# Single edits to a minibinder against a Roadblock/LC7 protein

The target was a bacterial Roadblock/LC7 domain-containing protein, and the sequence used may represent one domain of it. Its binding site combined helices and loops, mixing aromatic and aliphatic side chains with amides and positive charges.

Target sequence: MNHKKQQYIMPTPGGAYYLVQDGSDNWRKNVLKCLFSAKKSLPLNHETLSKIFETGNKENLQYKIEKCKQLKLIQVIDEEVSAPAGQLEESLNQFIAKFSQIGHVLLSDSQGFCITNHGFPHEMSEEISVLSADIAIMHKRRAVNINKKLSLNSQAWSIVDASGNSCLGFWPININNEVFVLTIEGVPFFNQAAMVSLVWTLYLRYGNK

Starting minibinder, 68 residues: MRVIIRLRGDNVIVTLITDKGDELEIIVDKDDPEELVAISFMTGWYIAIEYAKNGPITVTVEFIDENN

Structure prediction before any mutation:
Amino acid sequence: MNHKKQQYIMPTPGGAYYLVQDGSDNWRKNVLKCLFSAKKSLPLNHETLSKIFETGNKENLQYKIEKCKQLKLIQVIDEEVSAPAGQLEESLNQFIAKFSQIGHVLLSDSQGFCITNHGFPHEMSEEISVLSADIAIMHKRRAVNINKKLSLNSQAWSIVDASGNSCLGFWPININNEVFVLTIEGVPFFNQAAMVSLVWTLYLRYGNK
Amino acid sequence: MRVIIRLRGDNVIVTLITDKGDELEIIVDKDDPEELVAISFMTGWYIAIEYAKNGPITVTVEFIDENN
């Protein structure tokens, strides 16, 4: 006799970045916000899915689930996973360290305060954090309209070399109305579990305001 | 990396093919602007993944209107 094992739903690293890379809203992002607002991965059942997809209609629910899976924004897992626990700064440091293979990563808040610094010289942490906040403000004030007119989809800024490679990148992380910035030396490596852990931690800490 | 964009009936089908031959296919409604934005983002996301692994890459884009 076969017994159907309870499955769970989680964001992917791509879903995490899709949610936070700009401040726009849509129904797909609302699904991801629901997932990141829970302390544990949500069970894959009709009641839960109807709540997070905001529909009780079986056909519409199946449609929305399939679209999120096709776009690889969500994944189905076999075991319940809890949100990251532990001391905030230490956990965040471990997550962000994985985003650069060749260098250093720093996470800062919208006020220009360093939250955690992986590998940048300590005396640089305040200066980088203030610059990151200034860039985010400048983008919001000046660049949003230009992005719309030129059909650009990024809020990120970078110091590049002559070949266009990112030397020092400023990657905004939008948690509802709060903007954090990842400052990353070199090309960012966002496609890994640490991206989900980072966004989940930030949503639970800051996203319920 | 190859990006193949096909128009087939009411769908846009985007196929991403890496230099190693791995394929990803995404199907969206051509008349849904939010789906078109989402598929554009995910295409860029997968290109960025290849760039992170391999350094600078060549991306070719092909358009095929299968309704003609």

In the starting model, helix 1 of the binder supplied most of the interface. It ran from the target's Arg28 and Lys67, past Tyr17 and Tyr18, to a target loop carrying Phe189 and Asn191. Strand 3 of the binder lay beside the target's Lys67 and Leu71.

All structures and outcomes here were computed, and none was tested experimentally. Each design carried one binder edit and was compared with the template, meaning the best design up to that point.

## 1. I27K

I27K was predicted to be neutral. Ile27, on binder strand 3, had formed a backbone hydrogen bond with target Lys67, whereas the lysine only brushed target Gln70. Binder Met42 also lost its packing against target Leu71. Neither loss appeared to matter much, and the starting design remained the template.

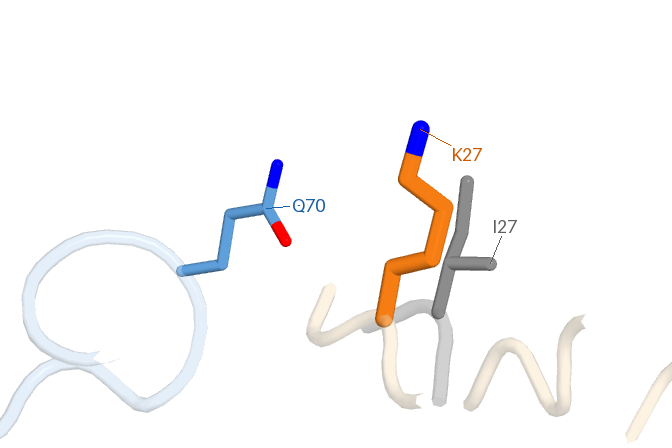
I27K near target Gln70, with the old side chain in gray, the new one in orange and the target in blue. In every panel, a dashed line is a polar contact in that particular model; some don't hold up in repeat predictions, and the text doesn't count them.

## 2. I49S

The helix 1 edit I49S was predicted to be strongly beneficial. Isoleucine had simply rested against target Asn191, while serine kept that contact and added a hydrogen bond. A small hydroxyl side chain probably suited the polar amide better than a branched hydrocarbon did.

Elsewhere, binder Ala52 gained a backbone hydrogen bond to target Gln101, and binder Met42 traded target Leu71 for Lys72. The bond from binder Ile27 to target Lys67 was lost. This design became the template.

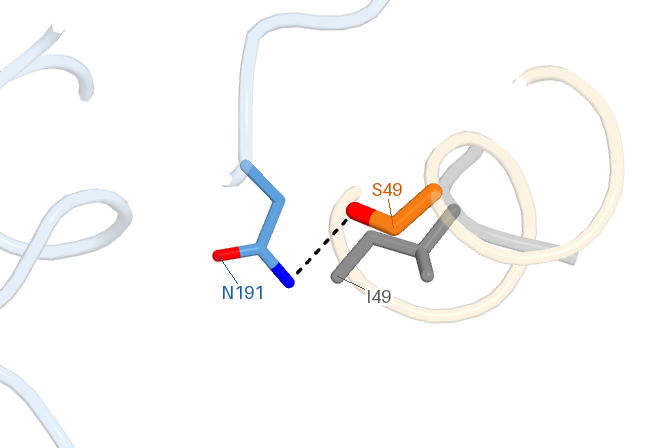
I49S beside target Asn191.

## 3. A38K

A38K was predicted to be strongly deleterious and was dropped. Ala38 on helix 1 had sat against target Leu71. With lysine there, the binder could not be placed reliably, so no new contacts could be read. One plausible cause was the positive charge brought close to a hydrophobic leucine and the target's like-charged Arg28.

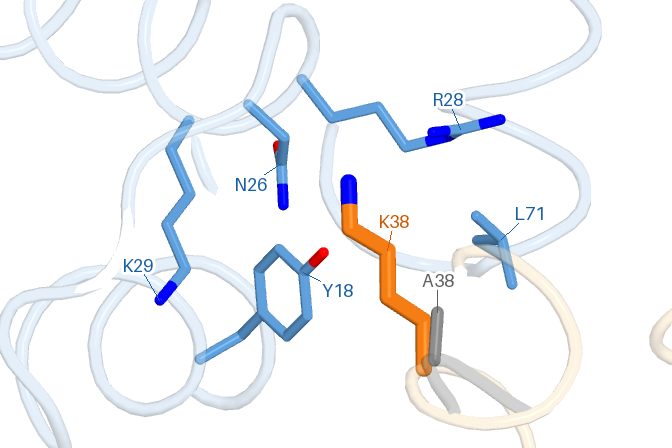
A38K overlaid on the template's pose, with target Tyr18, Asn26, Arg28, Lys29 and Leu71.

## 4. I39T

The prediction for I39T was neutral. Both isoleucine and threonine at this helix 1 position only grazed target Leu71, which may explain why a smaller, more polar residue was tolerated. Binder Met42 picked up contact with target Leu73, but the edit was not retained.

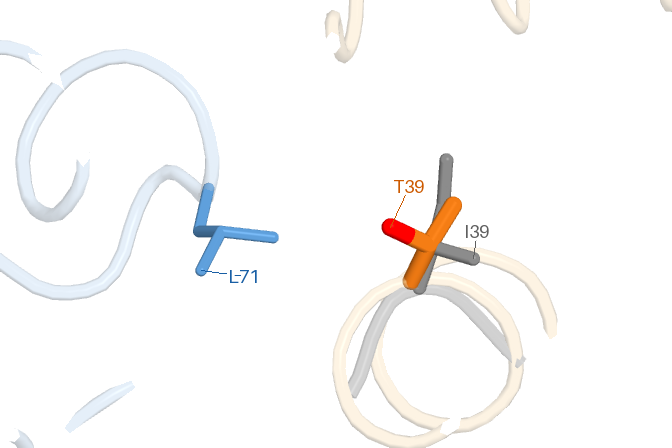
I39T next to target Leu71.

## 5. A52V

A52V, also on helix 1, was predicted to be strongly deleterious. Alanine had lain against target Phe189 while its backbone hydrogen-bonded to target Gln101. Valine preserved the aromatic contact but lost the bond, suggesting that its branched side chain prevented a close approach. Valine also favors helices less than alanine does. The template kept Ala52.

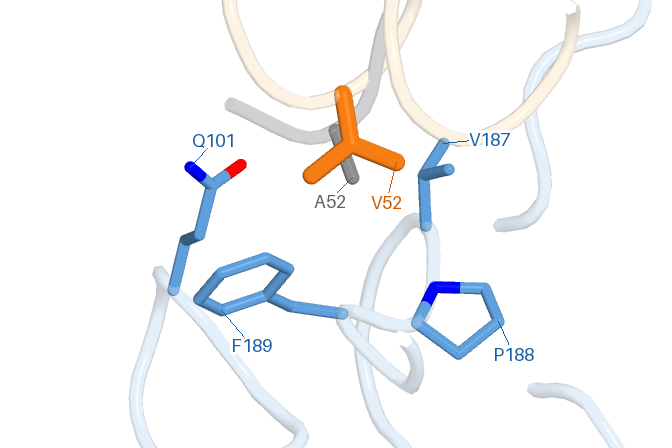
A52V among target Gln101, Val187, Pro188 and Phe189.

## 6. A38I

A38I was predicted to be beneficial. In the template, alanine reached only target Leu71, whereas isoleucine also met target Tyr18 and Arg28. The larger hydrocarbon probably filled space between the leucine, the ring and the arginine's aliphatic stem, without the charge that lysine had brought.

Binder Trp45 gained a hydrogen bond to target Asn191, while binder Val28 and Tyr46 loosened from target Leu71 and Lys72, respectively. A38I joined I49S in the template.

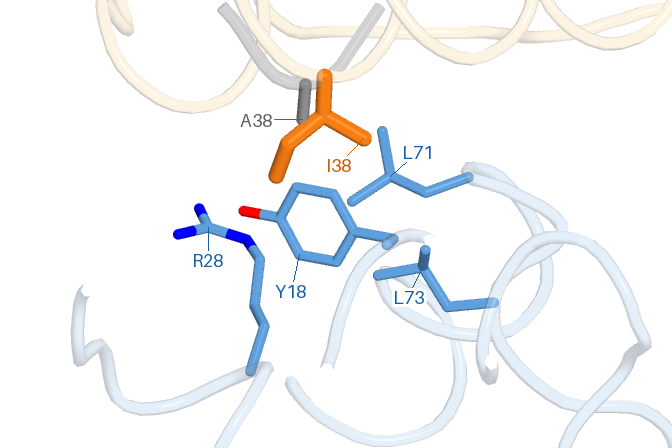
A38I with target Tyr18, Arg28, Leu71 and Leu73.

## 7. E25R

Reversing a charge on strand 3 with E25R was predicted to be neutral. Glutamate had made a backbone hydrogen bond with target Lys72, and arginine had only marginal contact with target Gln70 and Lys72. Neither that bond nor the negative charge seemed essential. The template was unchanged.

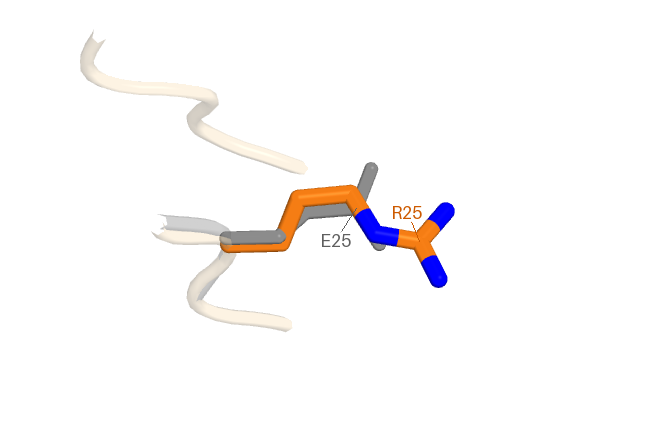
E25R, with no target residue near enough to be drawn.

## 8. Y46D

Y46D was predicted to be strongly deleterious and was discarded. Tyr46 on helix 1 had only light contact with target Lys72 and Asn191, and aspartate actually added a hydrogen bond to Asn191.

Although some contacts also formed elsewhere, binder Ile26 came away from target Leu71, and target Arg28 lost both its salt bridge to binder Glu34 and its packing with binder Ile38. The tyrosine ring may have supported the binder's shape or seating, and a partly buried carboxylate may have cost more than the new bond returned.

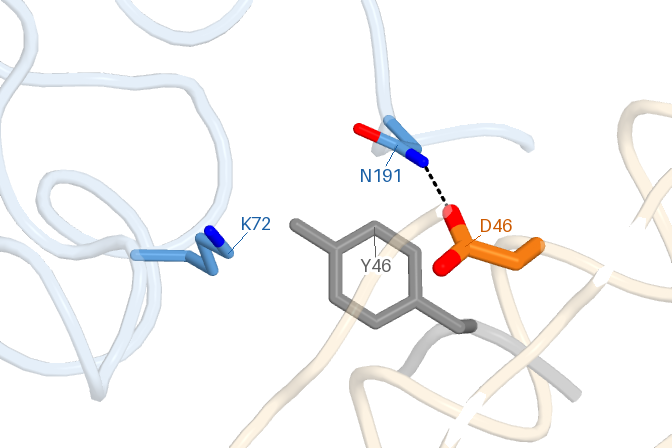
Y46D alongside target Lys72 and Asn191.

## 9. Y51Q

A neutral outcome was predicted for Y51Q. The helix 1 tyrosine had hydrogen-bonded to target Asn165 and leaned on target Val187, while glutamine only skimmed Asn165. Those interactions apparently contributed little, despite looking favorable in the model. Tyr51 stayed in the template.

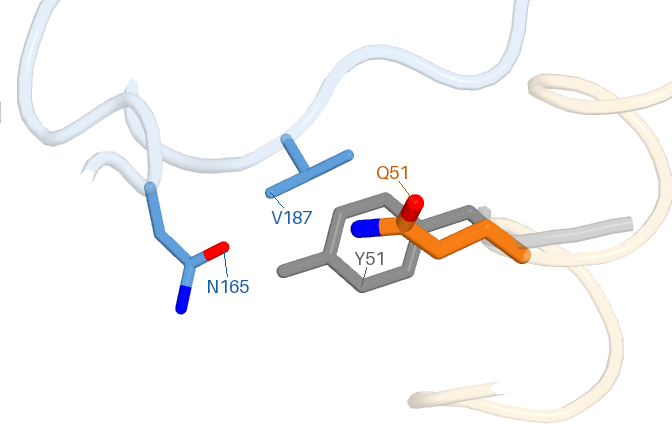
Y51Q near target Asn165 and Val187.

## 10. S49L

S49L was predicted to be strongly deleterious. Leucine still touched target Asn191 but could not replace serine's hydrogen bond. Binder Glu34 exchanged its salt bridge with target Arg28 for a hydrogen bond to Tyr18, and binder Glu25 and Ile26 lost their contacts with target Lys72 and Leu71, respectively. As with the original isoleucine, a bulky hydrocarbon seemed a poor match here, and serine was kept.

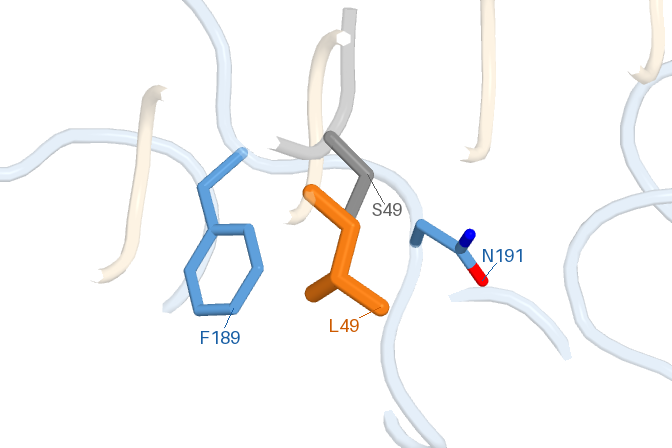
S49L with target Phe189 and Asn191.

## 11. V37L

The conservative edit V37L was predicted to be neutral and was not carried forward. Either side chain at this helix 1 position made only glancing contact with target Asn153, so the extra carbon apparently found nothing useful to pack against.

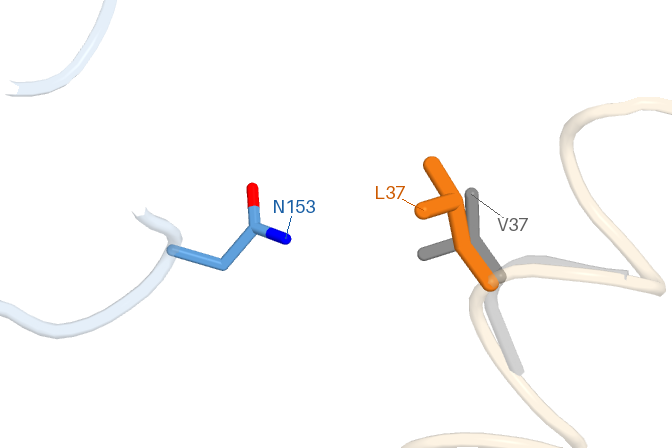
V37L beside target Asn153.

## 12. S49R

For S49R, the prediction was strongly deleterious. Arginine scarcely reached target Asn191, giving up serine's hydrogen bond and packing. Despite gains elsewhere, binder Ile26, Ile38 and Phe41 lost contact with target Leu71, Arg28 and Gln21, respectively.

Polarity alone was evidently insufficient. With isoleucine, leucine and arginine all far behind serine, the position seemed to need a small residue able to hydrogen-bond at short range. The template retained Ser49.

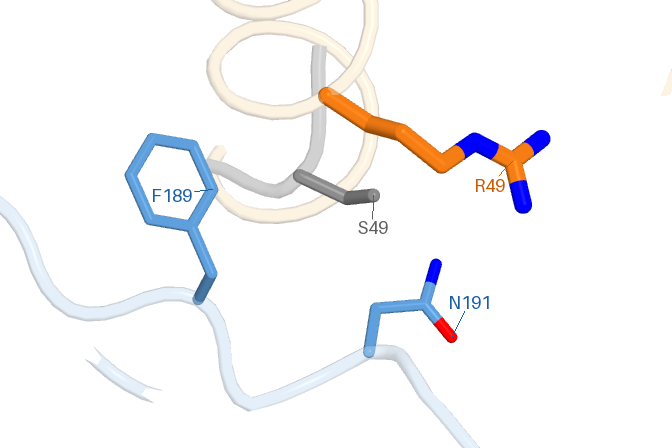
S49R next to target Phe189 and Asn191.

## 13. I27E

I27E was predicted to be neutral. Isoleucine had lain at the fringe of target Lys67, Gln70 and Leu71. Glutamate stayed loosely near Lys67 and Gln70 without forming a salt bridge, and binder Glu25 lost its backbone bond to target Lys72. Position 27 had now tolerated either charge, suggesting that its side chain mattered little. The edit was not adopted.

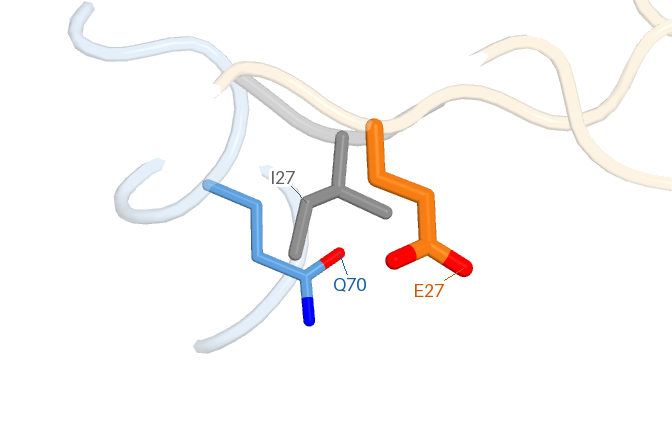
I27E near target Gln70.

## 14. M42L

M42L was predicted to be deleterious, so methionine stayed. From the middle of helix 1, it had fitted against target Gly14 and Lys72, whereas leucine only brushed target Leu71 and Lys72. The hydrogen bond from binder Ser49 to target Asn191 disappeared, as did packing between binder Ile38 and target Arg28, and new contacts elsewhere did not compensate. Methionine's longer, flexible chain probably reached a surface by the glycine that branched leucine could not.

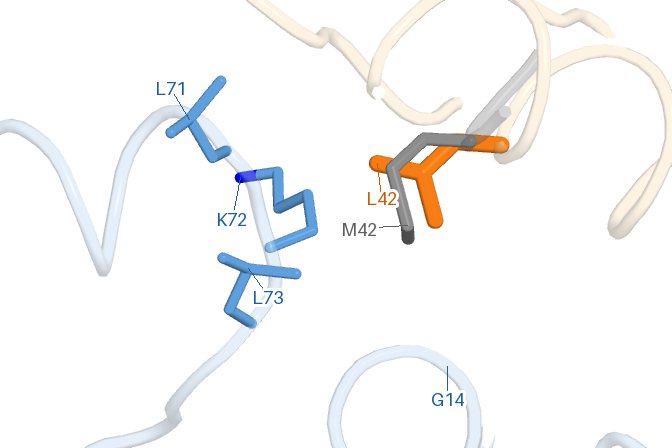
M42L among target Gly14, Leu71, Lys72 and Leu73.

## 15. V28A

Trimming a strand 3 side chain with V28A was predicted to be beneficial. Valine and alanine both made only slight contact with target Lys67 and Leu71, so the position's own contacts did not explain the result. However, binder Ile27, Glu35 and Tyr46 gained packing against target Gln70, Arg28 and Lys72, respectively. The smaller residue may have let strand and helix settle closer to the target. V28A entered the template.

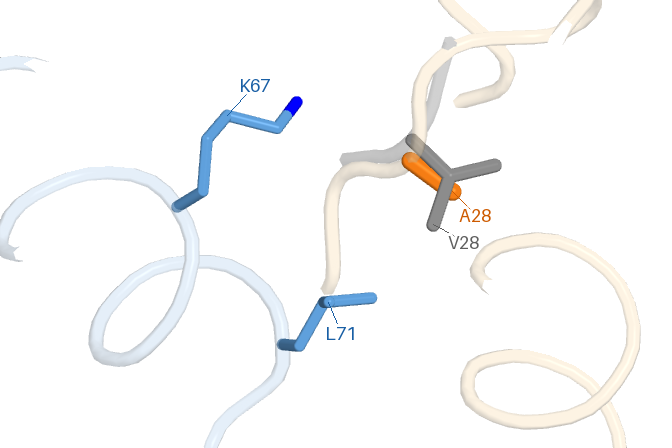
V28A alongside target Lys67 and Leu71.

## 16. I26K

I26K was predicted to be deleterious and was left out. Ile26 on strand 3 had rested against target Leu71 and Lys72, but lysine held only the Lys72 contact. Binder Tyr46 also lost its packing on Lys72, and binder Ala52 its backbone bond to target Gln101. The edit probably removed useful hydrophobic cover from Leu71 while placing like charges together.

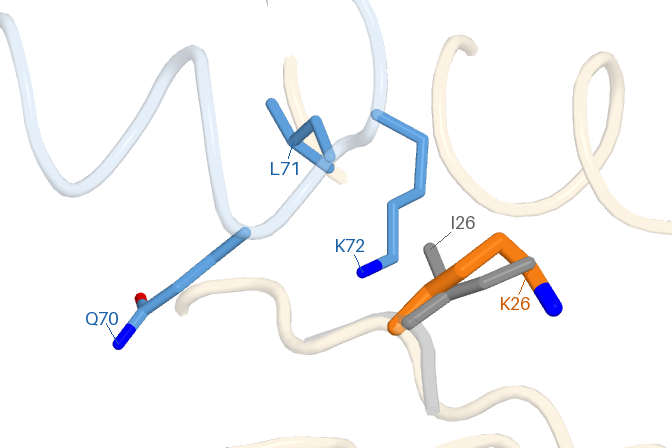
I26K with target Gln70, Leu71 and Lys72.

## The best design and what the predictions favored

The best design combined I49S, A38I and V28A, which together were predicted to be strongly beneficial relative to the start. Its interface was modelled with confidence.

Final sequence: MRVIIRLRGDNVIVTLITDKGDELEIIADKDDPEELVIISFMTGWYIASEYAKNGPITVTVEFIDENN

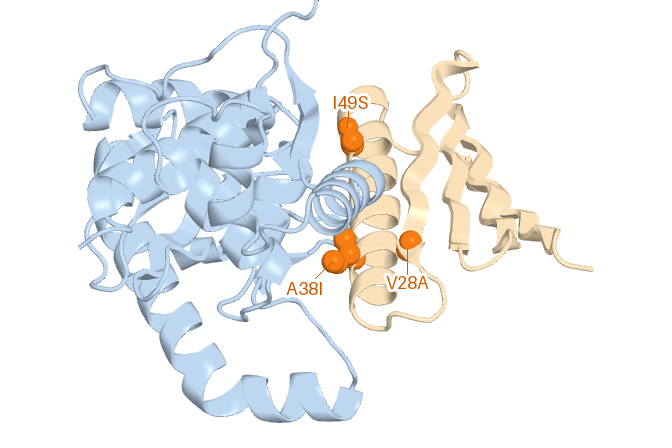
The final complex, with the target in pale blue, the binder in pale orange and side chains that differ from the start as orange spheres.

The predictions favored a binder with a closely fitted hydrophobic center. That meant isoleucine at position 38 against target Tyr18, Arg28, Leu71 and Leu73, flexible methionine at 42 reaching target Gly14, and isoleucine at 26 covering target Leu71. Binder Phe41 and Trp45 lay against the aromatic surface around target Tyr17. Binder Asp32, Glu34 and Glu35 formed salt bridges with target Arg28, and Glu35 also with target Lys67. These aromatic and acidic positions were never edited, so their importance was inferred from structure alone.

Near the target's Phe189 and Asn191, small binder residues were preferred: serine at 49 for its hydrogen bond, and alanine at 52, probably for a close backbone approach. Alanine was also favored over valine at 28, and tyrosine over aspartate at 46. Binder positions 25, 27, 37, 39 and 51 tolerated the edits tried but gained nothing from them. The predictions argued against lysine at 26 or 38, leucine at 42, aspartate at 46, and added bulk at 49 or 52.